A lone tyrosine sat among lysines, glutamines and small greasy side chains in the site this nanobody was modelled against. The site lay mostly on the strands of a predicted thioesterase from Desemzia. Every structure shown here, and every gain, loss or lack of change, was estimated by computer rather than measured.

Target sequence: MKDYASKLFVVEEKHTAAAMGSGDLAVLATPALVAMVENTAKESIQNLVNPGQTTVGIEIQMNHSAATALGKKVLCKVKLVQQEKRVLVFQFKAMVEDQLIASGIHKRAIVETEKFMSE

Starting nanobody: QVQLQESGGGLVQAGGSLRLSCAASGSIDSDTDLGWYRQAPGKQRELVAVITGGNTDYADSVKGRFTISRDNAKNTVYLQMDSLRPEDTAVYYCNANPFDEEFVDYWGQGTQVTVSS

Here is the predicted structure of the unmutated complex.
């Protein structure tokens, strides 16, 4: 059975394009949505990492297809579709009130924390 | 509630090409993710290619040789397989993931691809 997970986020001012400097409008910024998806994926596979290990994001391909206003709730859904050696591949979707606002593919790599930070 | 029908498998010589098709029907829409997996004898099923929101990803072993594509009007996903090698021999399965609240994947019955040397 592939791992599935979801997590709900509220769009706050700090998540807006205006606040992050990625655009002029007070709507959910693409980079903030990327962070929400990454967090959901990272937490979804916590049971796959050993003590002394973590995951780092190495790729994201996102279509951000609808604008989301301040105060709306974003449901991020992730599915682990492959583990190939230390690389984990996820499909993801983000929804607001049953409307798809984003979808794509995310990859994370399992790394040894001490070794990764000492390089 | 999703039905998947693969076609296009067969026997082909190394270096040859083959195109797999998977028609999806039932409770499916253009937002349902479609992909291809394969299982060789004695091995676990592995991802070959996936297409999600127009984005694609491939197993390293097939990059540059295989191409996934989707026809949303027909709810059909394709796998173009070029430069085939004997190690590509496997049963190829179509997969649909609607990302619904039940977290249920749907699988086709599989189509055999055999690459002779």
């Amino acid at each position: 059975m592939k791992d599935y997970a979801s997590k709900l986020f509220v769009v706050e001012e700090k998540h807006t394009a205006a606040a992050m400097g990625s655009g002029d409008l007070a709507v959910l910024a693409t980079p903030a949505l990327v962070a929400m998806v990454e967090n959901t994926a990272k937490e979804s596979i916590q049971n796959l990492v050993n003590p002394g290990q973590t995951t780092v994001g190495i790729e994201i391909q996102m279509n951000h297809s609808a604008a989301t206003a301040l105060g709306k709730k974003v449901l991020c859904k992730v599915k682990l579709v492959q583990q190939e050696k230390r690389v984990l591949v996820f499909q993801f979707k983000a929804m607001v009130e049953d409307q798809l606002i984003a979808s794509g593919i995310h990859k994370r790599a399992i790394v040894e924390t001490e070794k990764f930070m000492s390089e | 509630q999703v039905q998947l029908q693969e076609s296009g498998g067969g026997l082909v010589q190394a270096g040859g090409s083959l195109r797999l098709s998977c028609a999806a029907s039932g409770s499916i829409d253009s937002d349902t993710d479609l992909g291809w997996y394969r299982q060789a004898p004695g091995k676990q099923r592995e991802l070959v290619a996936v297409i999600t929101g127009g984005n694609t990803d491939y197993a390293d072993s097939v990059k540059g040789r295989f191409t996934i594509s989707r026809d949303n009007a027909k709810n059909t996903v394709y796998l173009q397989m070029d430069s085939l090698r004997p190690e590509d021999t496997a049963v190829y399965y179509c997969n649909a993931n609607p990302f619904d609240e039940e977290f249920v994947d749907y699988w086709g019955q599989g189509t055999q691809v055999t690459v002779s040397s």

Numbering runs sequentially along each chain, with no antibody scheme. At the start, the binder's CDR3 lay against that tyrosine, the target's Tyr4, and against Lys77, Lys79 and Lys93. CDR1 also reached Lys93, while CDR2 covered the target's Gln61, Asn63, Gln91 and Gly104 to Lys107. Every substitution was in the binder, and each trial was built on and compared with the best design so far.

## Trial 1: T52V and P98R

We began with T52V in CDR2 and P98R in CDR3. Thr52 had hydrogen-bonded to the target's Gln91 and rested on Gly104; Pro98 had no lasting target contact. Predicted affinity increased, and both substitutions were carried forward.

Val52 packed against the target's Gln91, Gly104 and Ile105, while Arg98 stayed clear. Swapping a hydroxyl for a methyl plausibly suited this partly nonpolar patch, although the two substitutions were never separated.

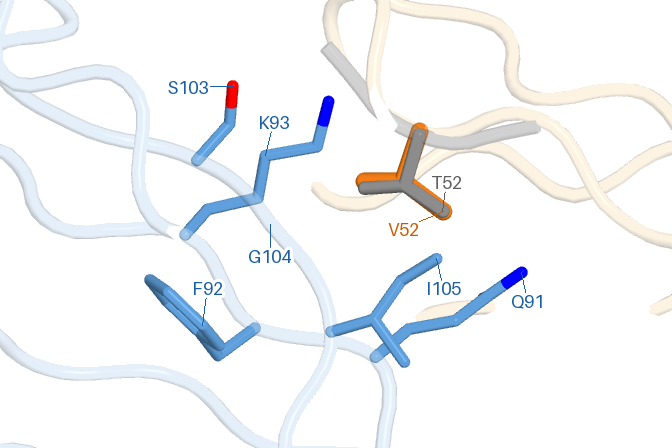
T52V near the target's Gln91, Gly104 and Ile105, with the old side chain gray, the new one orange and target residues blue. Dashes in these pictures mark polar contacts in a single prediction; some don't hold up in repeat predictions, and the text doesn't count them.

## Trial 2: G53R and F99L

Next came G53R in CDR2 and F99L in CDR3. Gly53 had grazed the target's Asn63 and Ser103, and Phe99 had lain against Lys93, Met95 and Leu100. The variant ranked far lower.

No reliable pose emerged, leaving no contacts to interpret. Arginine may have been too long, or leucine a poor replacement for a flat ring.

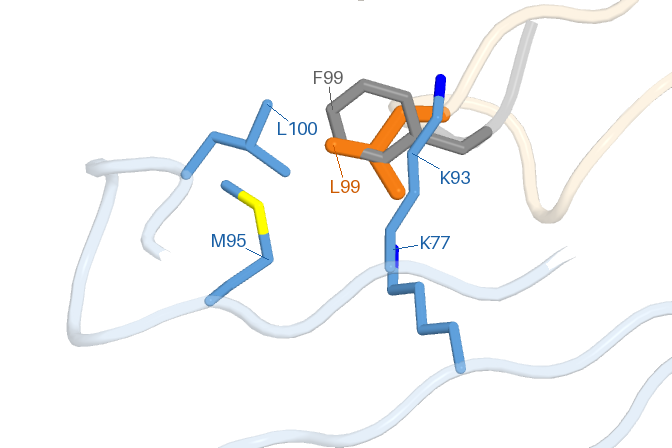
F99L beside the target's Lys77, Lys93, Met95 and Leu100.

## Trial 3: F103W and D105N

F103W and D105N both altered CDR3. Phe103 had nestled among the target's Tyr4, Lys77, Val78, Lys79 and Lys93, with a backbone hydrogen bond to Lys79. Asp105 had formed a salt bridge with that lysine, close to the target's Asp3. Predicted affinity fell sharply.

Trp103 kept the ring's contacts and added the target's Gln91 and Phe92, but Asn105 only brushed Lys79. The missing salt bridge or the larger ring could have been responsible; broader contact did not ensure a better prediction.

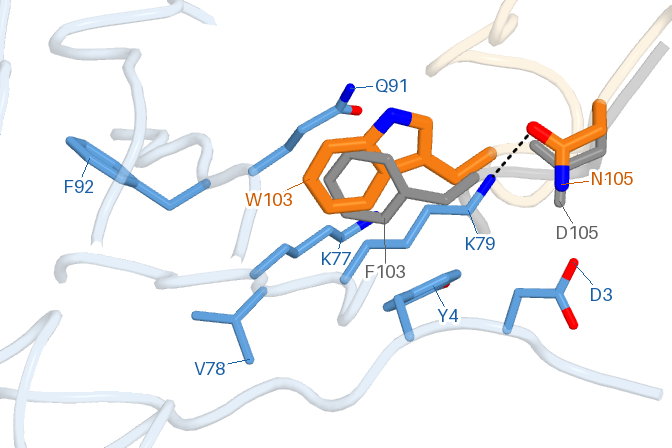
F103W and D105N near the target's Asp3, Tyr4, Lys79 and Phe92.

## Trial 4: D33G and G53N

D33G removed a CDR1 aspartate that had paired with the target's Lys93, and G53N put a side chain beside Asn63 and Ser103. Predicted binding was essentially unchanged, so neither was kept.

Gly33 made little contact, but the binder's Asp31 took over the salt bridge. Asn53 leaned on the target's Asn63 and hydrogen-bonded to Ser103. Gains and losses may have cancelled.

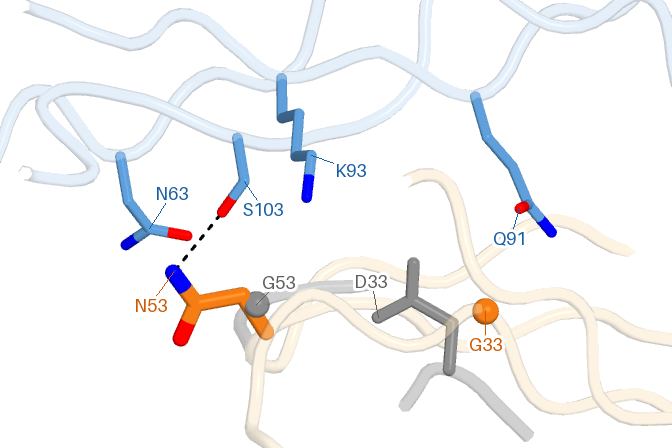
G53N and D33G with the target's Asn63, Gln91, Lys93 and Ser103.

## Trial 5: T32D and V104T

T32D in CDR1 and V104T in CDR3 replaced two residues with no persistent target contact. Predicted affinity was lower.

The new side chains also stayed off the target, yet several contacts elsewhere vanished, including the backbone hydrogen bond from the binder's Thr56 to the target's Gln61. Local contacts do not explain this; altered loop shape is one possibility.

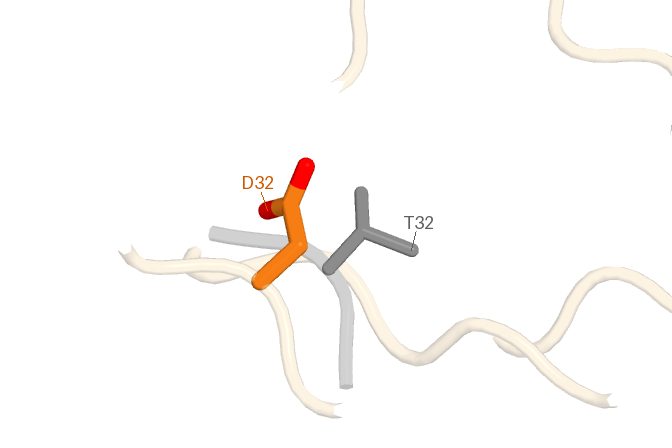
T32D, with no target residue close enough to draw.

## Trial 6: D33Q and F103Y

D33Q neutralized the aspartate facing the target's Lys93, while F103Y added a hydroxyl to the ring between Tyr4 and Lys79. Predicted binding was greatly reduced.

The complex could not be modelled with confidence. Since Asp33 had been removed without net cost in trial 4, suspicion falls on the hydroxyl or on glutamine itself, but neither was tested alone.

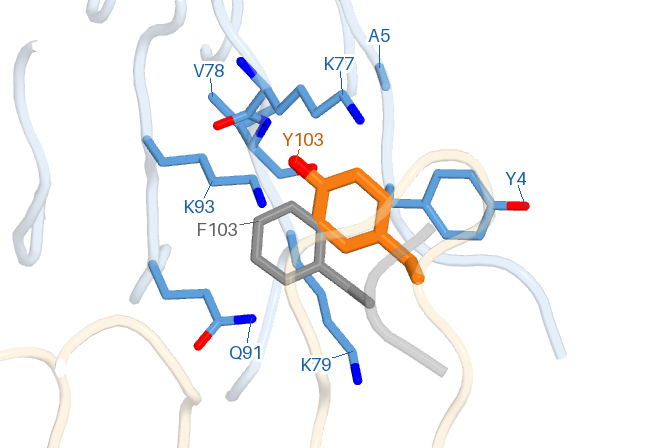
F103Y among the target's Tyr4, Lys77, Val78, Lys79 and Lys93.

## Trial 7: F99D and D100E

F99D and D100E changed neighbours in CDR3. Phe99 had covered the target's Lys93, Met95 and Leu100, and Asp100 had just reached Lys77. This design ranked lower.

Asp99 merely skimmed the target's Lys77, while Glu100 made a backbone hydrogen bond to it. That bond probably could not repay the lost nonpolar packing.

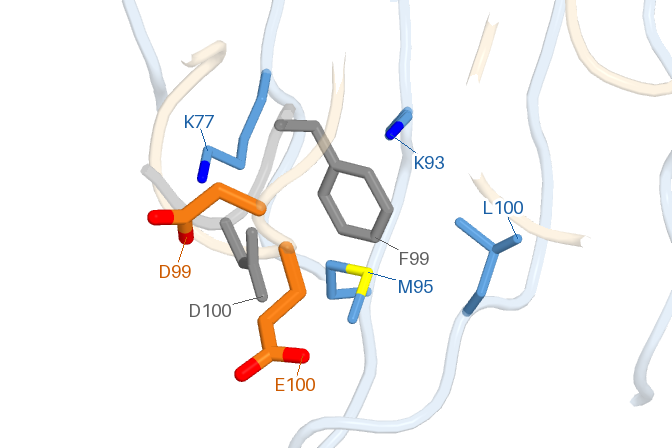
F99D and D100E beside the target's Lys77, Lys93, Met95 and Leu100.

## Trial 8: D33W and D105T

D33W and D105T removed the acids paired with the target's Lys93 and Lys79, respectively. Predicted affinity decreased.

Trp33 settled against the target's Val81 and Gln91, and Thr105 hydrogen-bonded to Lys79. Both salt bridges were gone, however, along with some CDR2 packing. Neutral contacts seemed an incomplete replacement on this lysine-rich surface.

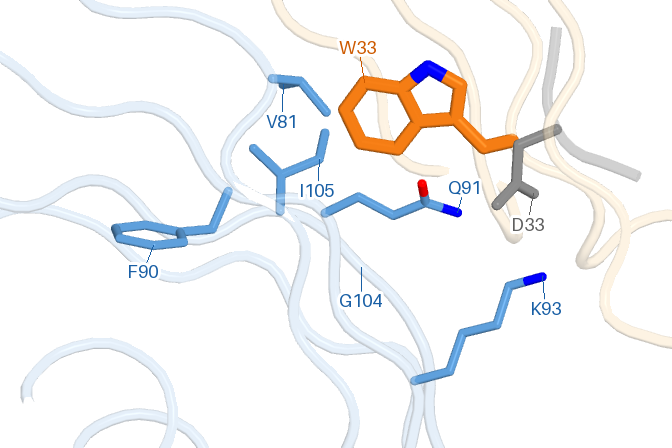
D33W near the target's Val81, Gln91 and Lys93.

## Trial 9: D100W and E102F

D100W and E102F put two aromatics into CDR3, where Asp100 had grazed the target's Lys77 and Glu102 had rested on Tyr4. Predicted binding was reduced.

Neither ring found a firm seat: Trp100 brushed the target's Met95 and Asp98, and Phe102 brushed Lys77. The binder's Phe103 also lost touch with the target's Lys93. Extra bulk apparently disturbed the loop without adding useful packing.

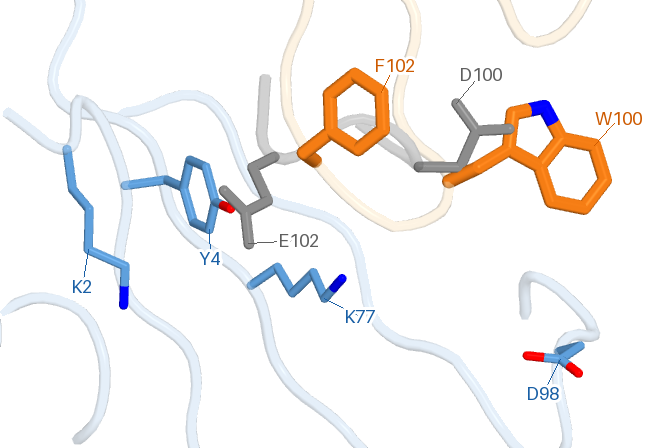
E102F and D100W near the target's Lys2, Tyr4, Lys77 and Asp98.

## Trial 10: D57M and F103A

D57M was combined with F103A. In CDR2, Asp57 had touched the target's Ile105 and paired with Lys107, while lying near the like-charged Glu59. Phe103 had filled the space by the target's Tyr4 and Lys79. Predicted binding was about the same, and the variant was set aside.

The binder shifted its pose. Met57 packed on the target's Gln61, Gly104 and Ile105, and Ala103 made no lasting contact. Methionine or the new placement may have offset the missing ring.

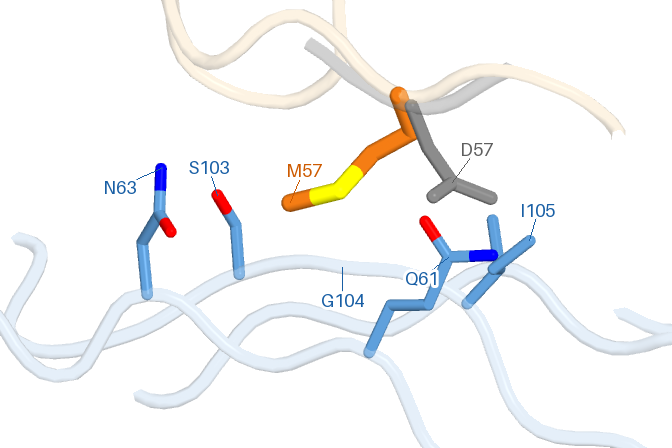
D57M near the target's Gln61, Gly104 and Ile105, with the old binder laid onto the new pose.

## Trial 11: F103L

F103L alone replaced the ring that had contacted the target's Tyr4, Lys77 to Lys79, and Lys93. Predicted affinity was lower.

Leu103 retained only the target's Tyr4, and the backbone hydrogen bond to Lys79 disappeared. Hydrophobicity alone seemed insufficient; a flat ring probably fitted better along the lysines' carbon chains.

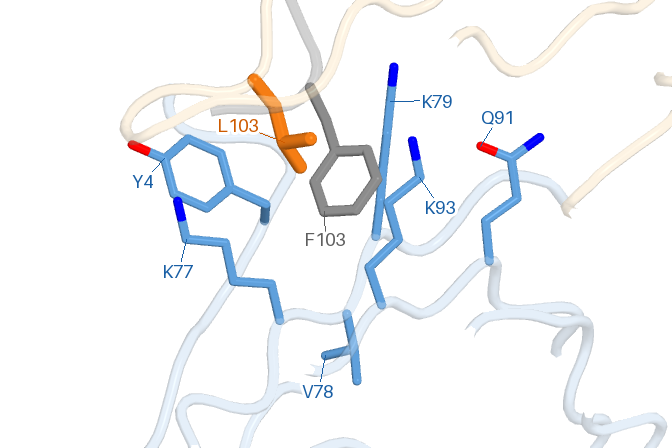
F103L among the target's Tyr4, Lys77, Lys79 and Lys93.

## Trial 12: F99Q and D105N

F99Q and D105N put amides in place of the ring on the target's Met95 and Leu100 and the acid paired with Lys79. The design ranked far lower.

Its placement on the target was too uncertain to read. Giving up a nonpolar contact and a salt bridge together is a plausible cause, though their shares are unknown.

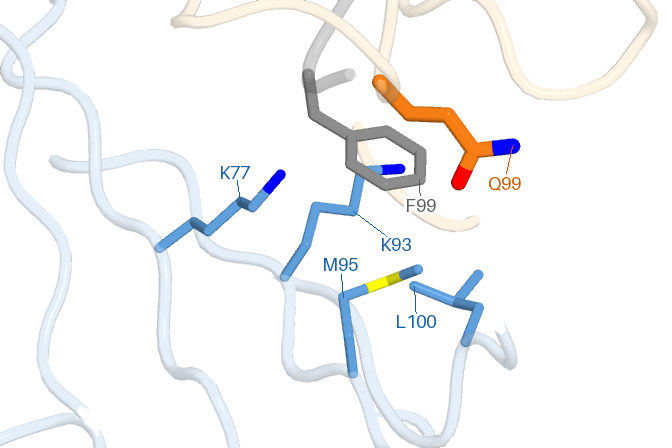
F99Q near the target's Lys93, Met95 and Leu100, with the variant laid onto the earlier design's pose.

## Trial 13: G53K and E102Y

G53K changed the glycine beside the target's Asn63 and Ser103, and E102Y the glutamate on Tyr4. Predicted affinity decreased steeply.

No dependable complex was obtained. As in trial 2, a long cation at binder position 53 may have fitted badly, but the second substitution again prevents a firm conclusion.

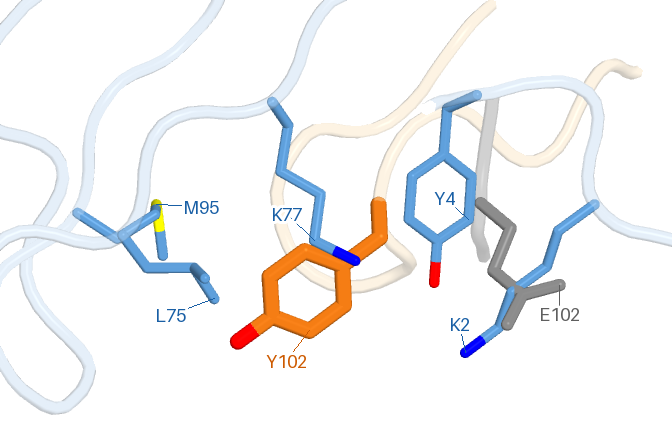
E102Y near the target's Lys2, Tyr4 and Lys77.

## Trial 14: V50Y

V50Y enlarged a CDR2 residue that had only lightly touched the target's Gln91 and Ile105. Predicted binding was reduced.

Tyr50 did pack against the target's Gln91, but the binder's Thr56 lost its backbone hydrogen bond to Gln61. The ring may have nudged CDR2 out of position.

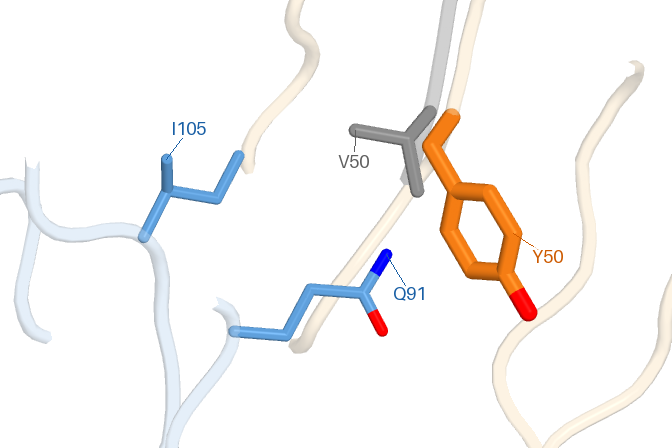
V50Y beside the target's Gln91 and Ile105.

## Trial 15: F103Q

F103Q tested a polar side chain in place of the ring between the target's Tyr4 and lysines. The variant ranked lower.

Gln103 touched and hydrogen-bonded to the target's Tyr4 but lost the other contacts. The binder's Phe99 left the target's Met95 and picked up Lys77, Lys79 and Gln91, as though filling the vacancy. One hydrogen bond apparently did not replace the ring.

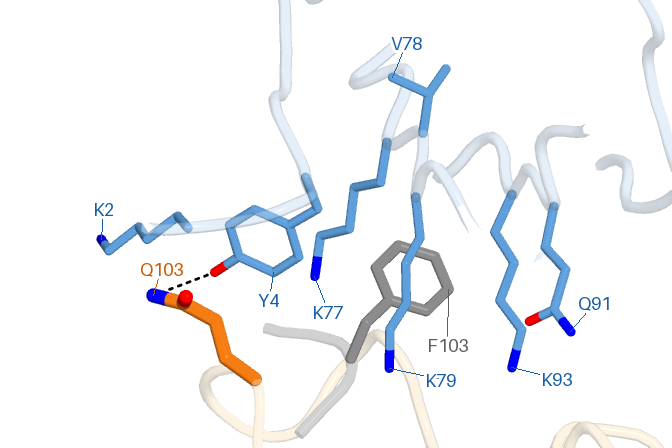
F103Q among the target's Tyr4, Lys77, Lys79 and Gln91.

## Trial 16: N55Q and F103H

N55Q lengthened a CDR2 residue lying on the target's Gln61 and Ile105, while F103H gave the position by Tyr4 and Lys79 a smaller, polar ring. Predicted affinity decreased.

Gln55 made only glancing contacts, His103 kept just the target's Tyr4, and the binder's Phe99 again left Met95. This resembled trial 15, although looser CDR2 packing could also have contributed.

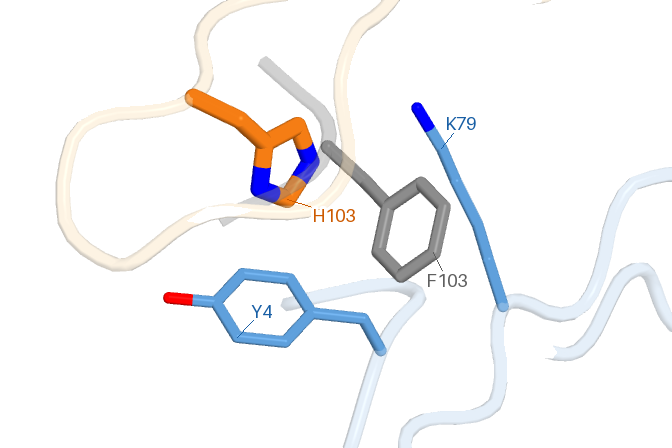
F103H near the target's Tyr4 and Lys79, with the old binder laid onto the new pose.

## Trial 17: G53D and D100Q

G53D and D100Q replaced two residues with faint contacts, Gly53 to the target's Asn63 and Ser103, and Asp100 to Lys77. Predicted affinity was higher, and this became the best design so far.

Asp53 hydrogen-bonded to the target's Asn63 and Ser103, and added packing and a backbone bond to Asn63. Gln100 made no stable contact. A short hydrogen-bond acceptor likely suited this polar pair, as Asn53 had hinted, but D100Q may share the credit.

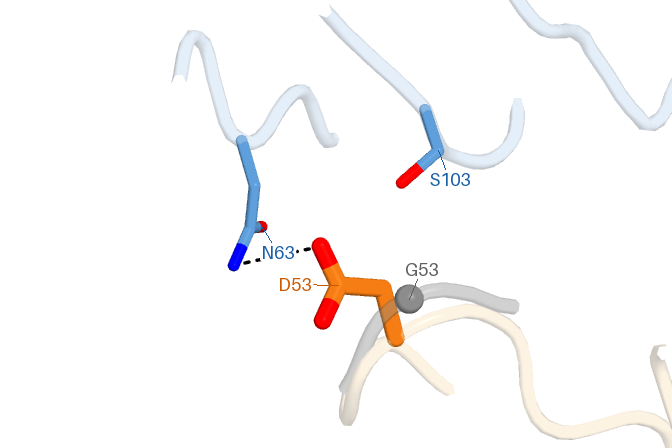
G53D beside the target's Asn63 and Ser103.

## Trial 18: D57A

D57A trimmed the aspartate that had packed on the target's Ile105 and Lys107, forming a salt bridge with the lysine while sitting near Glu59. Predicted binding was improved, and the substitution was kept.

Ala57 stayed against the target's Ile105, and the binder's Asp33 regained contact with Gln91. Repulsion from the target's Glu59, or the cost of stripping water from a carboxylate, had probably outweighed the salt bridge.

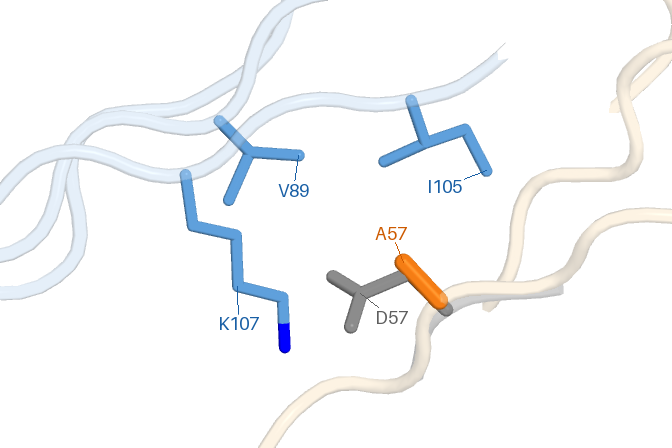
D57A near the target's Val89, Ile105 and Lys107.

## Trial 19: D31T and A57G

D31T changed a CDR1 residue that had packed on the target's Leu100 and made a backbone hydrogen bond to Lys93. A57G removed the methyl resting on Ile105. Predicted affinity was much lower.

Both new residues only grazed those partners, and the binder's Asn55 also left the target's Ile105. Lost packing, a more flexible CDR2 or the missing acid near the target's Lys93 could each have mattered.

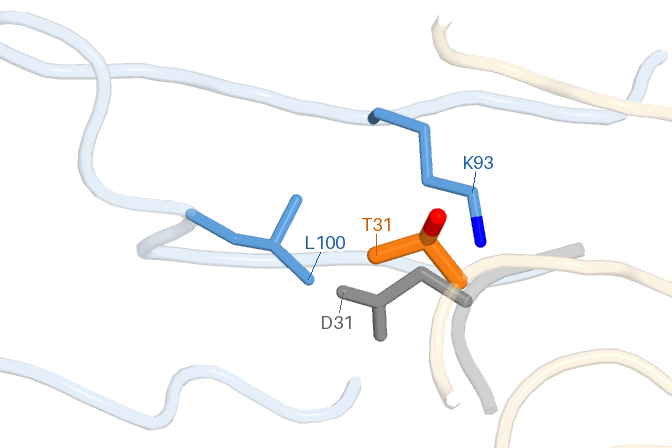
D31T beside the target's Lys93 and Leu100.

## The resulting design

The best design overall came from trial 18 and carried T52V, G53D, D57A, P98R and D100Q. It ranked far higher than the starting nanobody, with a confidently predicted interface.

Final sequence: QVQLQESGGGLVQAGGSLRLSCAASGSIDSDTDLGWYRQAPGKQRELVAVIVDGNTAYADSVKGRFTISRDNAKNTVYLQMDSLRPEDTAVYYCNANRFQEEFVDYWGQGTQVTVSS

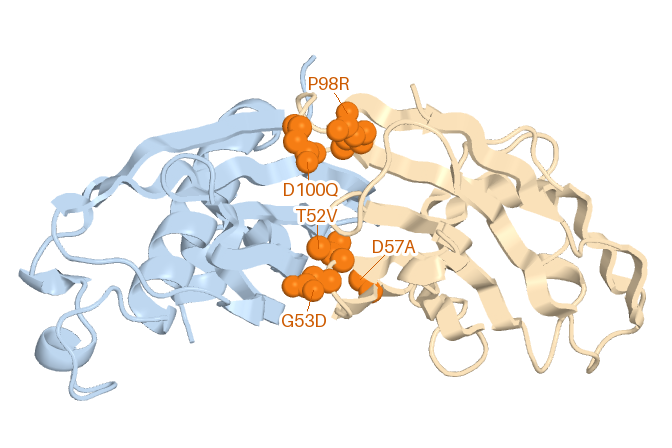
The whole final complex, with the target pale blue, the binder pale orange and side chains differing from the start as orange spheres.

## What this target wants

In CDR2, the predictions favored compact side chains: valine at 52 against the target's Gln91 and Ile105, aspartate at 53 bonding to Asn63 and Ser103, and alanine at 57 on Ile105. Of these, only the alanine was tested alone.

In CDR3, they favored phenylalanine at 103, between the target's Tyr4 and lysines, and at 99, over Met95 and Leu100. Leucine and glutamine each fell short at 103, and losing that ring was tolerated only alongside D57M, in a shifted pose. Evidence for Phe99 came from paired substitutions, as did support for keeping the binder's Asp105 by the target's Lys79 and an acid in CDR1 by Lys93.

The predictions argued against tyrosine at binder position 50 and against aspartate at 57, near the target's Glu59. More tentatively, they disfavored long cations at 53, glycine at 57 and added aromatics at 100 and 102. Overall, they favored keeping the two CDR3 rings, fitting small side chains closely in CDR2, and judging each charge by all of its neighbours.